Client: My target is a HEPN domain-containing protein: MPDNKSKLGWCLKNEKRMKKISPNNALSKEHIEKAKHNLMAADYNAKGNFEDWAVSQSYYAMYHALLAILFKKGFESKNHECTISTVEFLVEIKQINLSKEDLSFIRTTEQMTSKDAKSLREEFQYGTKTKVNKILLTQLLQKSREIVEKIELMLSDM

My starting design is a 66-residue minibinder: MSKLEKEVKRYAKKASSLPEDKKEILEYAGKVFKNSSSSREYYFAKLALILAKMALKKLEKERKKQ

The two are predicted to dock like this:
């Protein structure tokens, strides 16, 4: 994969992927609220045995929090890879404070959501390790909340 | 041995300091990486390793405050 600075350049070459804007605190805050709504939905669906939806909603919660970072930094992104890679770049240049593990968690959750949603439902419903899957779901939800809260706090200090 | 399997083994040596739920998911990840499991199990195992790593790093930071 090209380095994150080069990836940002590729993203900005097409406004359908990403464009520079004036920093927008109002949209940043709106996306944090959307992140929180997705966390509530994820919790509800986990309790209702819709585990695949809960995983997806946990990812989208974190994704909206990443968009909130970008709106505050003056980027409008319409592309998932551009959103994540630009946040990774901002971490690399020390503009924002997320750990490498936080970023890996977000990308792994994205991959679970985008590439194999049908298999994810089958694993939760028919897998031989149902207890482990429920533990993982609970911890995924908890970590997703922690990441959204960390981002919200960080944005309030900017 | 894959990089992920090696990483699971390294963190497994520290597993006695982990909460039980973190121990269980780390053990699961070890079995998945060892057995060349399906792509869906791979992402579950990768997630489990990340969560265990985060938990250990948090515990190490707390011990250094003493």
């Amino acid at each position: 994969m090209p380095d994150n600075k080069s990836k940002l350049g590729w993203c900005l070459k097409n406004e359908k992927r990403m464009k520079k804007i004036s920093p927008n605190n109002a949209l940043s805050k709106e996306h944090i609220e959307k992140a929180k709504h997705n966390l509530m939905a994820a919790d509800y669906n986990a309790k209702g045995n819709f585990e695949d939806w809960a995983v997806s909603q946990s990812y989208y919660a974190m994704y909206h929090a990443l968009l909130a970072i970008l709106f505050k930094k003056g980027f409008e992104s319409k592309n998932h890879e551009c959103t994540i890679s630009t946040v990774e770049f901002l971490v690399e240049i020390k503009q924002i404070n997320l750990s490498k593990e936080d970023l890996s968690f977000i990308r792994t959750t994205e991959q679970m959501t985008s590439k194999d949603a049908k298999s994810l439902r089958e694993e939760f419903q028919y897998g031989t390790k149902t207890k482990v899957n429920k533990i993982l779901l609970t911890q995924l939800l908890q970590k997703s909340r922690e990441i959204v809260e960390k981002i919200e706090l960080m944005l309030s200090d900017m | 041995m894959s990089k992920l399997e090696k990483e699971v083994k390294r963190y497994a040596k520290k597993a006695s300091s982990l909460p039980e739920d973190k121990k269980e998911i780390l053990e699961y990840a070890g079995k998945v990486f060892k057995n060349s499991s399906s792509s869906r199990e791979y992402y579950f195992a990768k997630l489990a390793l990340i969560l265990a790593k985060m938990a250990l790093k948090k515990l190490e930071k707390e011990r250094k405050k003493q």

Where do they meet?

Consultant: On a mostly helical surface of the target. The binder's third helix lies against Phe105, Met112, Leu120, Phe124 and Leu140, with salt bridges to Glu101 and Glu123. Its second helix covers Val132, Ile135 and Leu136. Throughout, residues numbered above 100 are the target's, and the rest are the binder's. Every structure, and every gain, loss or tie in binding, is a computed estimate rather than a measurement.

Client: The binder's Arg40, in the third helix, touches Ser119 and forms the salt bridge with Glu123. Does Arg40Met improve binding over the starting design?

Consultant: Yes, predicted binding improves. Met40 gives up the salt bridge but stays against Ser119 and Glu123, and also reaches Met112, Lys115 and Leu120. A flexible, uncharged chain probably suits this partly greasy patch better. This variant becomes the template, the best design so far, on which further substitutions are made.

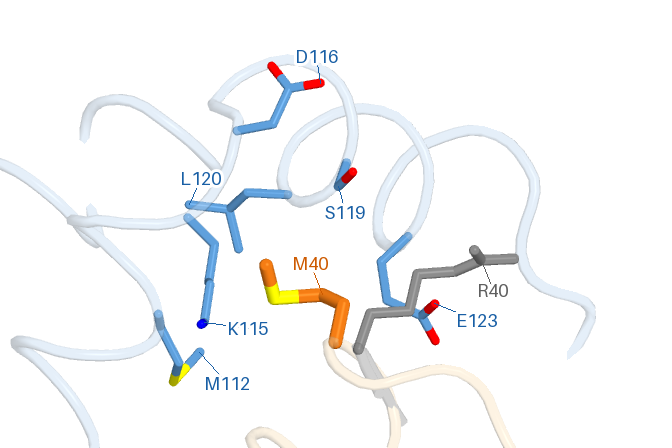
Arg40Met, with the old side chain in gray, the new one in orange, and target residues including Met112, Leu120 and Glu123 in blue. The close-ups each come from a single predicted structure, whose polar contacts are dashed; the text follows the consensus of the predictions, so the two can differ.

Client: Glu24, in the second helix, pairs with Lys131 and touches Val132, while Ile50, in the third, rests on Ser104 and Phe105. Explain what Glu24Leu with Ile50Trp does to binding.

Consultant: It severely impairs predicted binding, so the template stays. Leu24 touches Lys131 without a salt bridge. Trp50 leaves Ser104, lies against Glu101, Phe105 and Lys143, and hydrogen-bonds to the Glu101 backbone. Elsewhere, Leu47 loses Met112 and Leu51 loses Phe105. The missing charge pair, the bulky ring or both could be responsible.

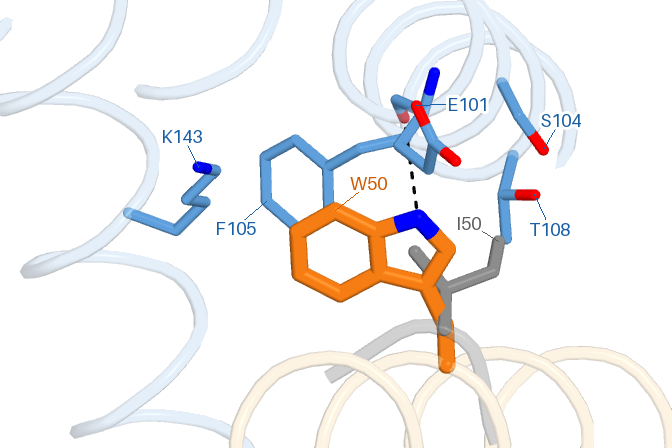
Ile50Trp beside the target's Glu101, Ser104, Phe105 and Lys143.

Client: Ala48, in the third helix, only grazes Leu136, and Ile50 sits on Ser104 and Phe105. With Ala48Leu and Ile50Met, does the binder become less sticky?

Consultant: Yes, it is predicted to be far less sticky, and neither is kept. Leu48 settles against Leu136, and Met50 trades Phe105 for Thr108. In the second helix, Ile25 loses Leu136, while Asp21 and Lys22 let go of Gln139. The larger residue at 48 may crowd that helix, though the two substitutions cannot be judged separately.

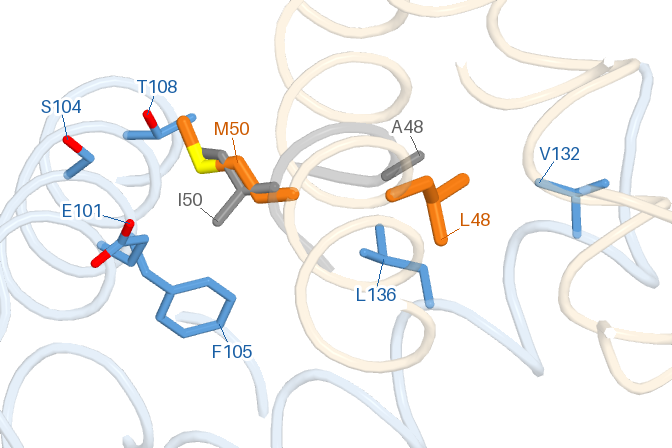
Ala48Leu and Ile50Met with the target's Ser104, Phe105, Thr108 and Leu136.

Client: Phe44, in the third helix, nestles among Met112, Leu120, Glu123, Phe124, Asn133 and Leu136, and Glu24 meets Lys131 and Val132. Is a variant with Glu24Tyr and Phe44His tighter or looser than the template?

Consultant: Much looser in the predictions, so it is dropped. Tyr24 touches Lys131, Val132 and Ile135 but cannot form the salt bridge. His44 retains only Met112, Glu123 and Leu136. A polar ring probably suits this largely hydrophobic pocket poorly, and the lost charge at 24 may also matter.

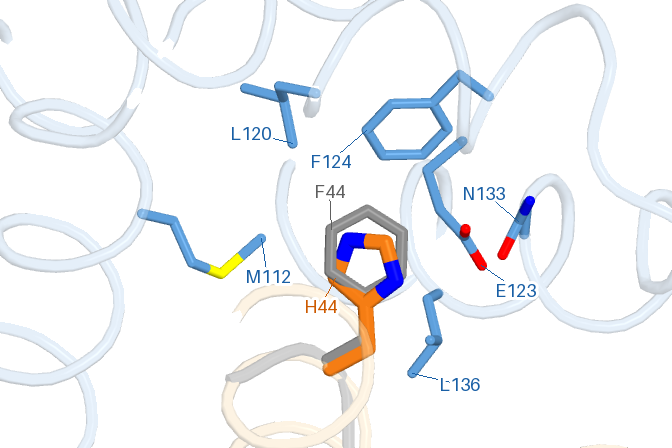
Phe44His among the target's Met112, Leu120, Phe124 and Leu136.

Client: Tyr28, in the second helix, contacts Lys129, Val132 and Leu136. Is Tyr28Phe a stronger or weaker binder than the template?

Consultant: Neither, it is modelled as about on par, and Tyr28 stays. Phe28 keeps Val132 and Leu136 and loses Lys129, suggesting that the hydroxyl and the lysine contact add little.

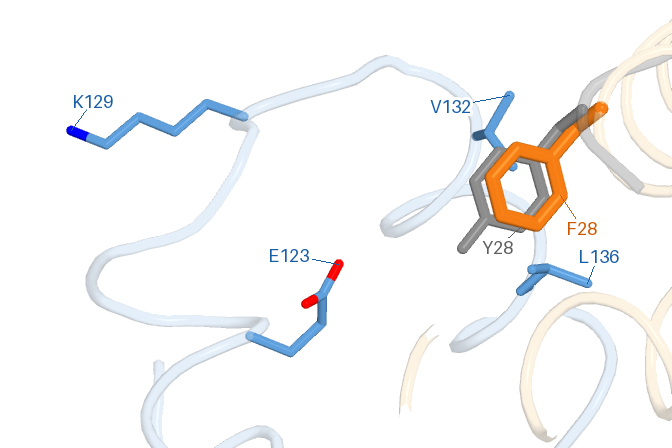
Tyr28Phe near the target's Lys129, Val132 and Leu136.

Client: Asp21, in the second helix, touches Ile135 and hydrogen-bonds to Gln139. Met40 spans the patch from Met112 to Glu123. I only have budget for variants that improve binding. Does Asp21Glu with Met40Lys qualify?

Consultant: It doesn't; computed binding goes down. Glu21 keeps Ile135 but loses the hydrogen bond, although Lys22 now makes one to Gln139. Lys40 merely brushes Ser119 and Glu122. Lost packing at 40 is a plausible cause, but this pair alone cannot establish that.

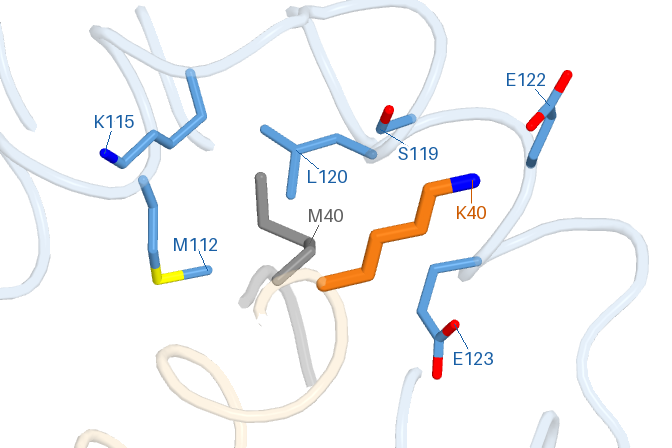
Met40Lys with the target's Met112, Ser119, Glu122 and Glu123.

Client: Take Met40Lys alone, replacing the methionine that touches Met112, Lys115, Ser119, Leu120 and Glu123. Does binding improve over the template?

Consultant: No, predicted binding declines, so Met40 remains. Lys40 contacts only Ser119 and forms no salt bridge with Glu123. With both arginine and lysine trailing methionine, this position seems to reward nonpolar packing over positive charge, despite the acid nearby.

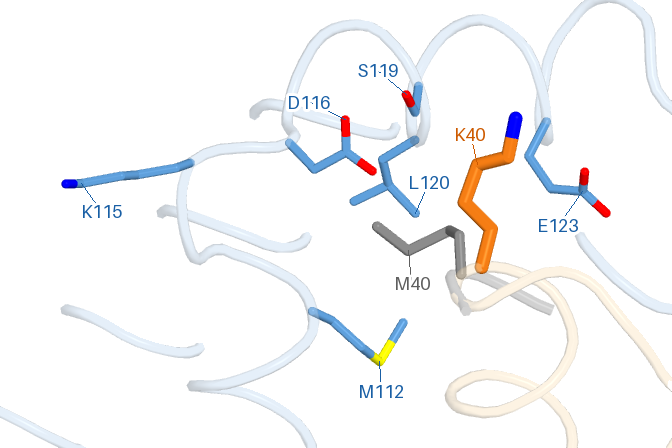
Met40Lys beside the target's Met112, Lys115, Ser119, Leu120 and Glu123.

Client: Phe44 occupies the pocket that includes Met112, Leu120 and Phe124. Farther along that helix, Leu51 touches Phe105, Gln139 and Lys143. What does Phe44Met with Leu51Ile do to binding?

Consultant: It enhances predicted binding, and both substitutions enter the template. Met44 holds Glu123, Phe124, Asn133 and Leu136 but not Met112 or Leu120, while Ile51 keeps Phe105 and Gln139. Each touches less, yet other residues gain: Lys22 hydrogen-bonds to Gln139, Leu47 reaches Thr108 and Ile50 reaches Glu101. The reshaped, still hydrophobic face may seat better, though neither substitution can take the credit alone.

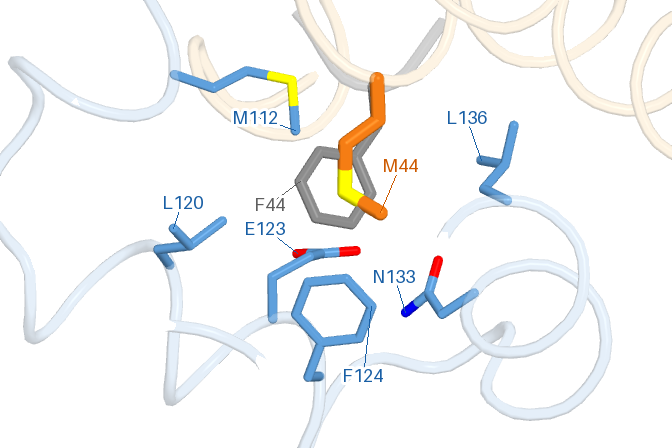
Phe44Met among the target's Glu123, Phe124, Asn133 and Leu136.

Client: Leu47, midway along that face, lies against Phe105, Thr108, Met112 and Leu140. Does Leu47Tyr make the binder less sticky?

Consultant: Yes, far less sticky by prediction, so Leu47 stays. Tyr47 keeps those partners, adds Leu136 and hydrogen-bonds to the Leu140 backbone. However, Tyr28 loses Leu136, Met40 loses Lys115 and Ile50 loses Glu101. The large ring may wedge the surfaces apart, and burying its hydroxyl may cost more than the hydrogen bond repays.

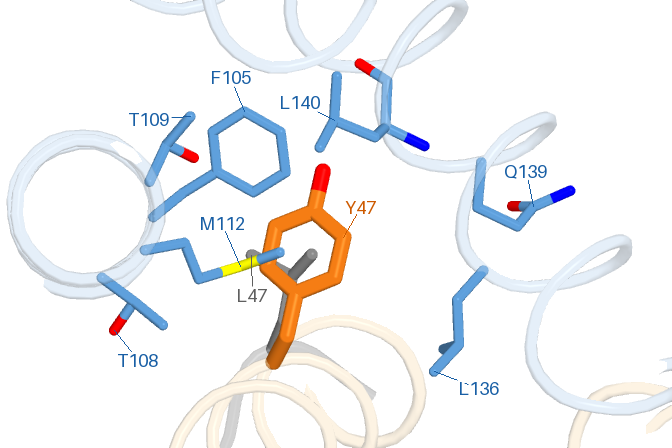
Leu47Tyr with the target's Phe105, Thr108, Met112, Leu136 and Leu140.

Client: Asp21 still touches Ile135 and hydrogen-bonds to Gln139. Is Asp21Glu by itself tighter or looser than the template?

Consultant: Neither; expected affinity roughly matches, and the template is unchanged. Glu21 stays on Ile135 without the hydrogen bond, which suggests that this bond contributes little.

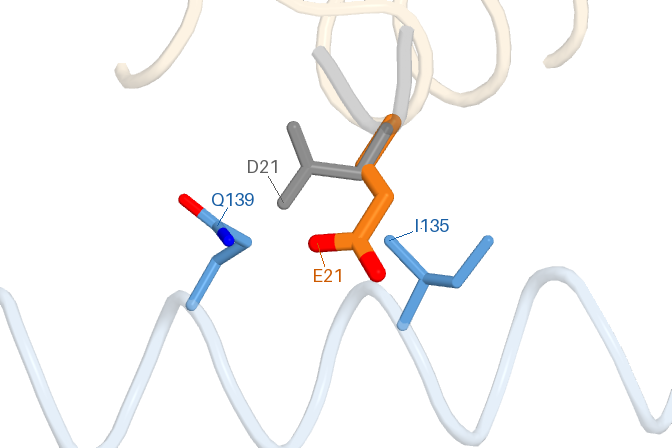
Asp21Glu beside the target's Ile135 and Gln139.

Client: Ile51 rests against Phe105 and Gln139. Is the Ile51Gln variant stronger or weaker?

Consultant: Much weaker, as modelled, so Ile51 is retained. Gln51 keeps Gln139 but loses Phe105. Leu47 also slips off Leu140, and Lys22 loses its hydrogen bond. A polar amide is probably a poor replacement for leucine or isoleucine next to the target's aromatic ring.

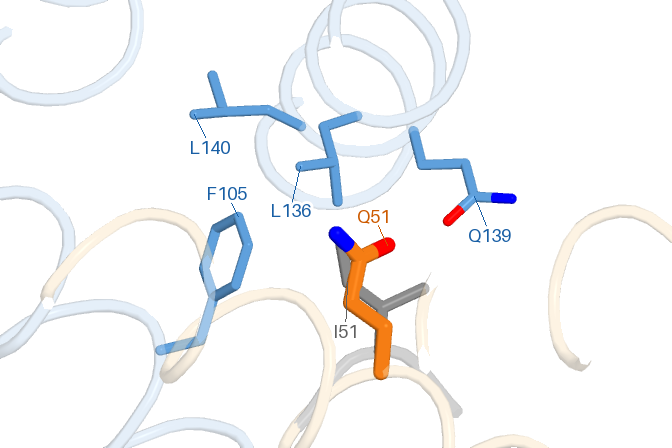
Ile51Gln with the target's Phe105, Leu136, Gln139 and Leu140.

Client: Leu47 touches Phe105, Thr108, Met112 and Leu140, and Ile50 touches Glu101, Ser104 and Phe105. Does Leu47Ile with Ile50Tyr qualify for my budget?

Consultant: It doesn't; predicted binding goes down. Ile47 keeps the same partners. Tyr50 leaves Ser104 and hydrogen-bonds to Asp102 and Lys143, but the binder's Ile51 and Met54 both lose Phe105. As with tryptophan, a ring at 50 may displace its neighbours, although the substitution at 47 could contribute too.

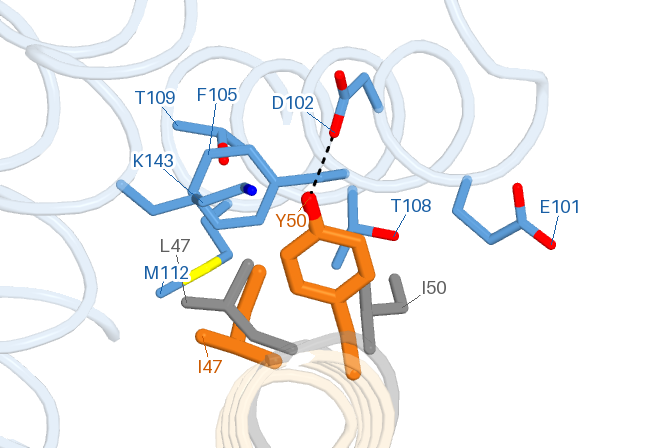
Leu47Ile and Ile50Tyr with the target's Asp102, Phe105, Met112 and Lys143.

Client: In the second helix, Lys22 touches and hydrogen-bonds to Gln139, and Ile25 lies on Ile135 and Leu136. Does Lys22Tyr with Ile25Leu improve on the template?

Consultant: Yes, computed binding improves, and both are carried forward. Tyr22 and Leu25 keep their predecessors' partners, hydrogen bond included, while the target's Leu136 gains Leu47 and loses Tyr28. A closer fit is possible, but the contacts do not explain the gain or show which substitution supplies it.

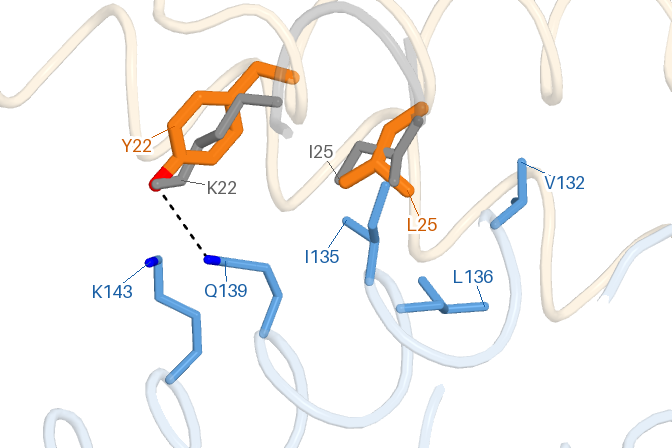
Lys22Tyr and Ile25Leu beside the target's Ile135, Leu136 and Gln139.

Client: Asp21 now touches only Ile135, and Ser39, in the third helix, has no lasting contact with the target. Explain what Asp21Glu with Ser39Glu does.

Consultant: It leaves predicted binding about unchanged, so neither is adopted. Glu21 keeps Ile135 and hydrogen-bonds to Gln139, and Glu39 forms a salt bridge with Lys115. Such polar links may only just repay the cost of shedding water and immobilizing flexible side chains.

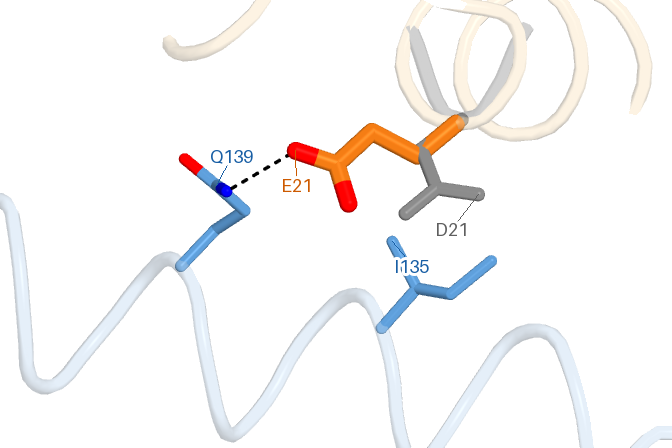
Asp21Glu with the target's Ile135 and Gln139.

Client: Tyr43, in the third helix, leans on Gln111, Met112 and Lys115. With Tyr43Leu, is the binder less sticky?

Consultant: No, it is expected to be about equally sticky, and the template keeps Tyr43. Leu43 holds Gln111 and Met112 without Lys115, so the aromatic ring appears dispensable.

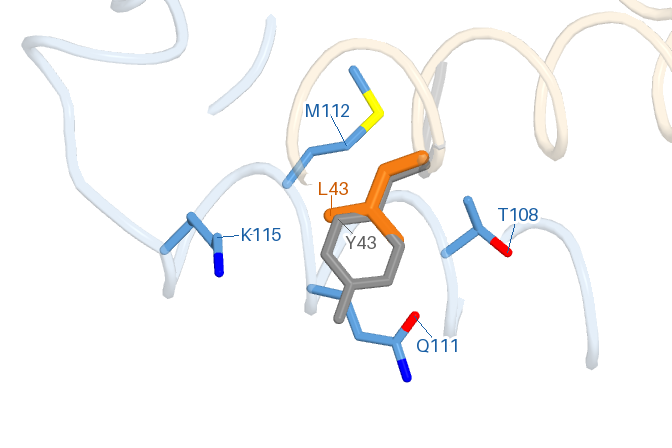
Tyr43Leu near the target's Gln111, Met112 and Lys115.

Client: Tyr28 now touches just Val132, and Tyr43 still meets Gln111, Met112 and Lys115. Is Tyr28Phe combined with Tyr43Leu tighter or looser?

Consultant: Neither; modelled affinity is close to that of the template, which stays. Phe28 keeps Val132, and here Leu43 retains all the tyrosine's partners. Nonpolar contact seems sufficient at both positions.

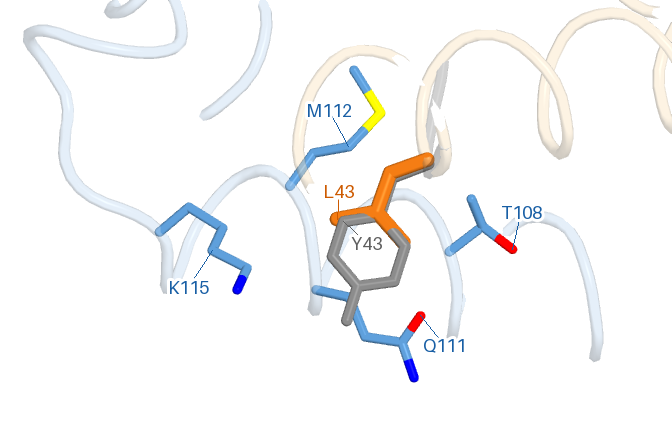
Tyr43Leu with the target's Thr108, Gln111, Met112 and Lys115.

Client: Which design is best overall?

Consultant: The one carrying Lys22Tyr, Ile25Leu, Arg40Met, Phe44Met and Leu51Ile. It is predicted to bind far better than the start, and its interface is modelled with confidence. Its sequence is: MSKLEKEVKRYAKKASSLPEDYKELLEYAGKVFKNSSSSMEYYMAKLALIIAKMALKKLEKERKKQ

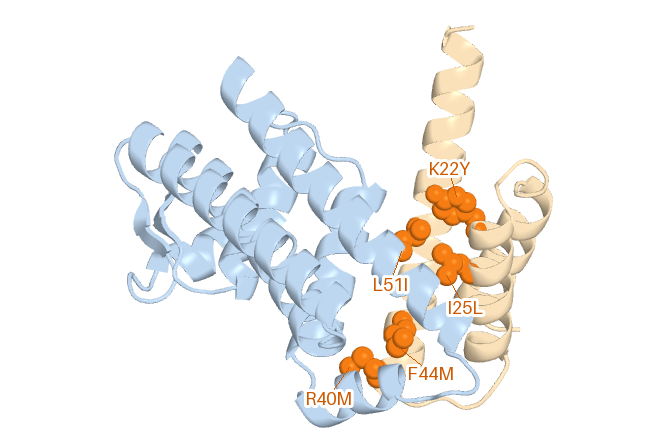
The whole final complex, with the target in pale blue, the binder in pale orange and the side chains that differ from the start as orange spheres.

Client: What does this target want from a binder?

Consultant: The predictions favor a stripe of nonaromatic, hydrophobic side chains along the third helix: Met40 against Met112 and Leu120, Met44 against Phe124 and Leu136, and Leu47, Ile50, Ile51 and Met54 around Phe105. On the second helix, they favor Tyr22 at Gln139 together with Leu25 on Ile135 and Leu136. Of the gains, only that from Met40 is shown in isolation. Salt bridges from Glu24 to Lys131 and from Lys57 to Glu101 flank this core, though neither is tested alone. There is room for aspartate or glutamate at 21, tyrosine or phenylalanine at 28, and tyrosine or leucine at 43.

They disfavor positive charge at 40, tyrosine at 47 and glutamine at 51. Paired substitutions also argue, less firmly, against histidine at 44, leucine at 48, rings or methionine at 50, and removing the charge at 24. An extra hydrogen bond is not expected to help when neighbouring residues lose their packing to make room for it.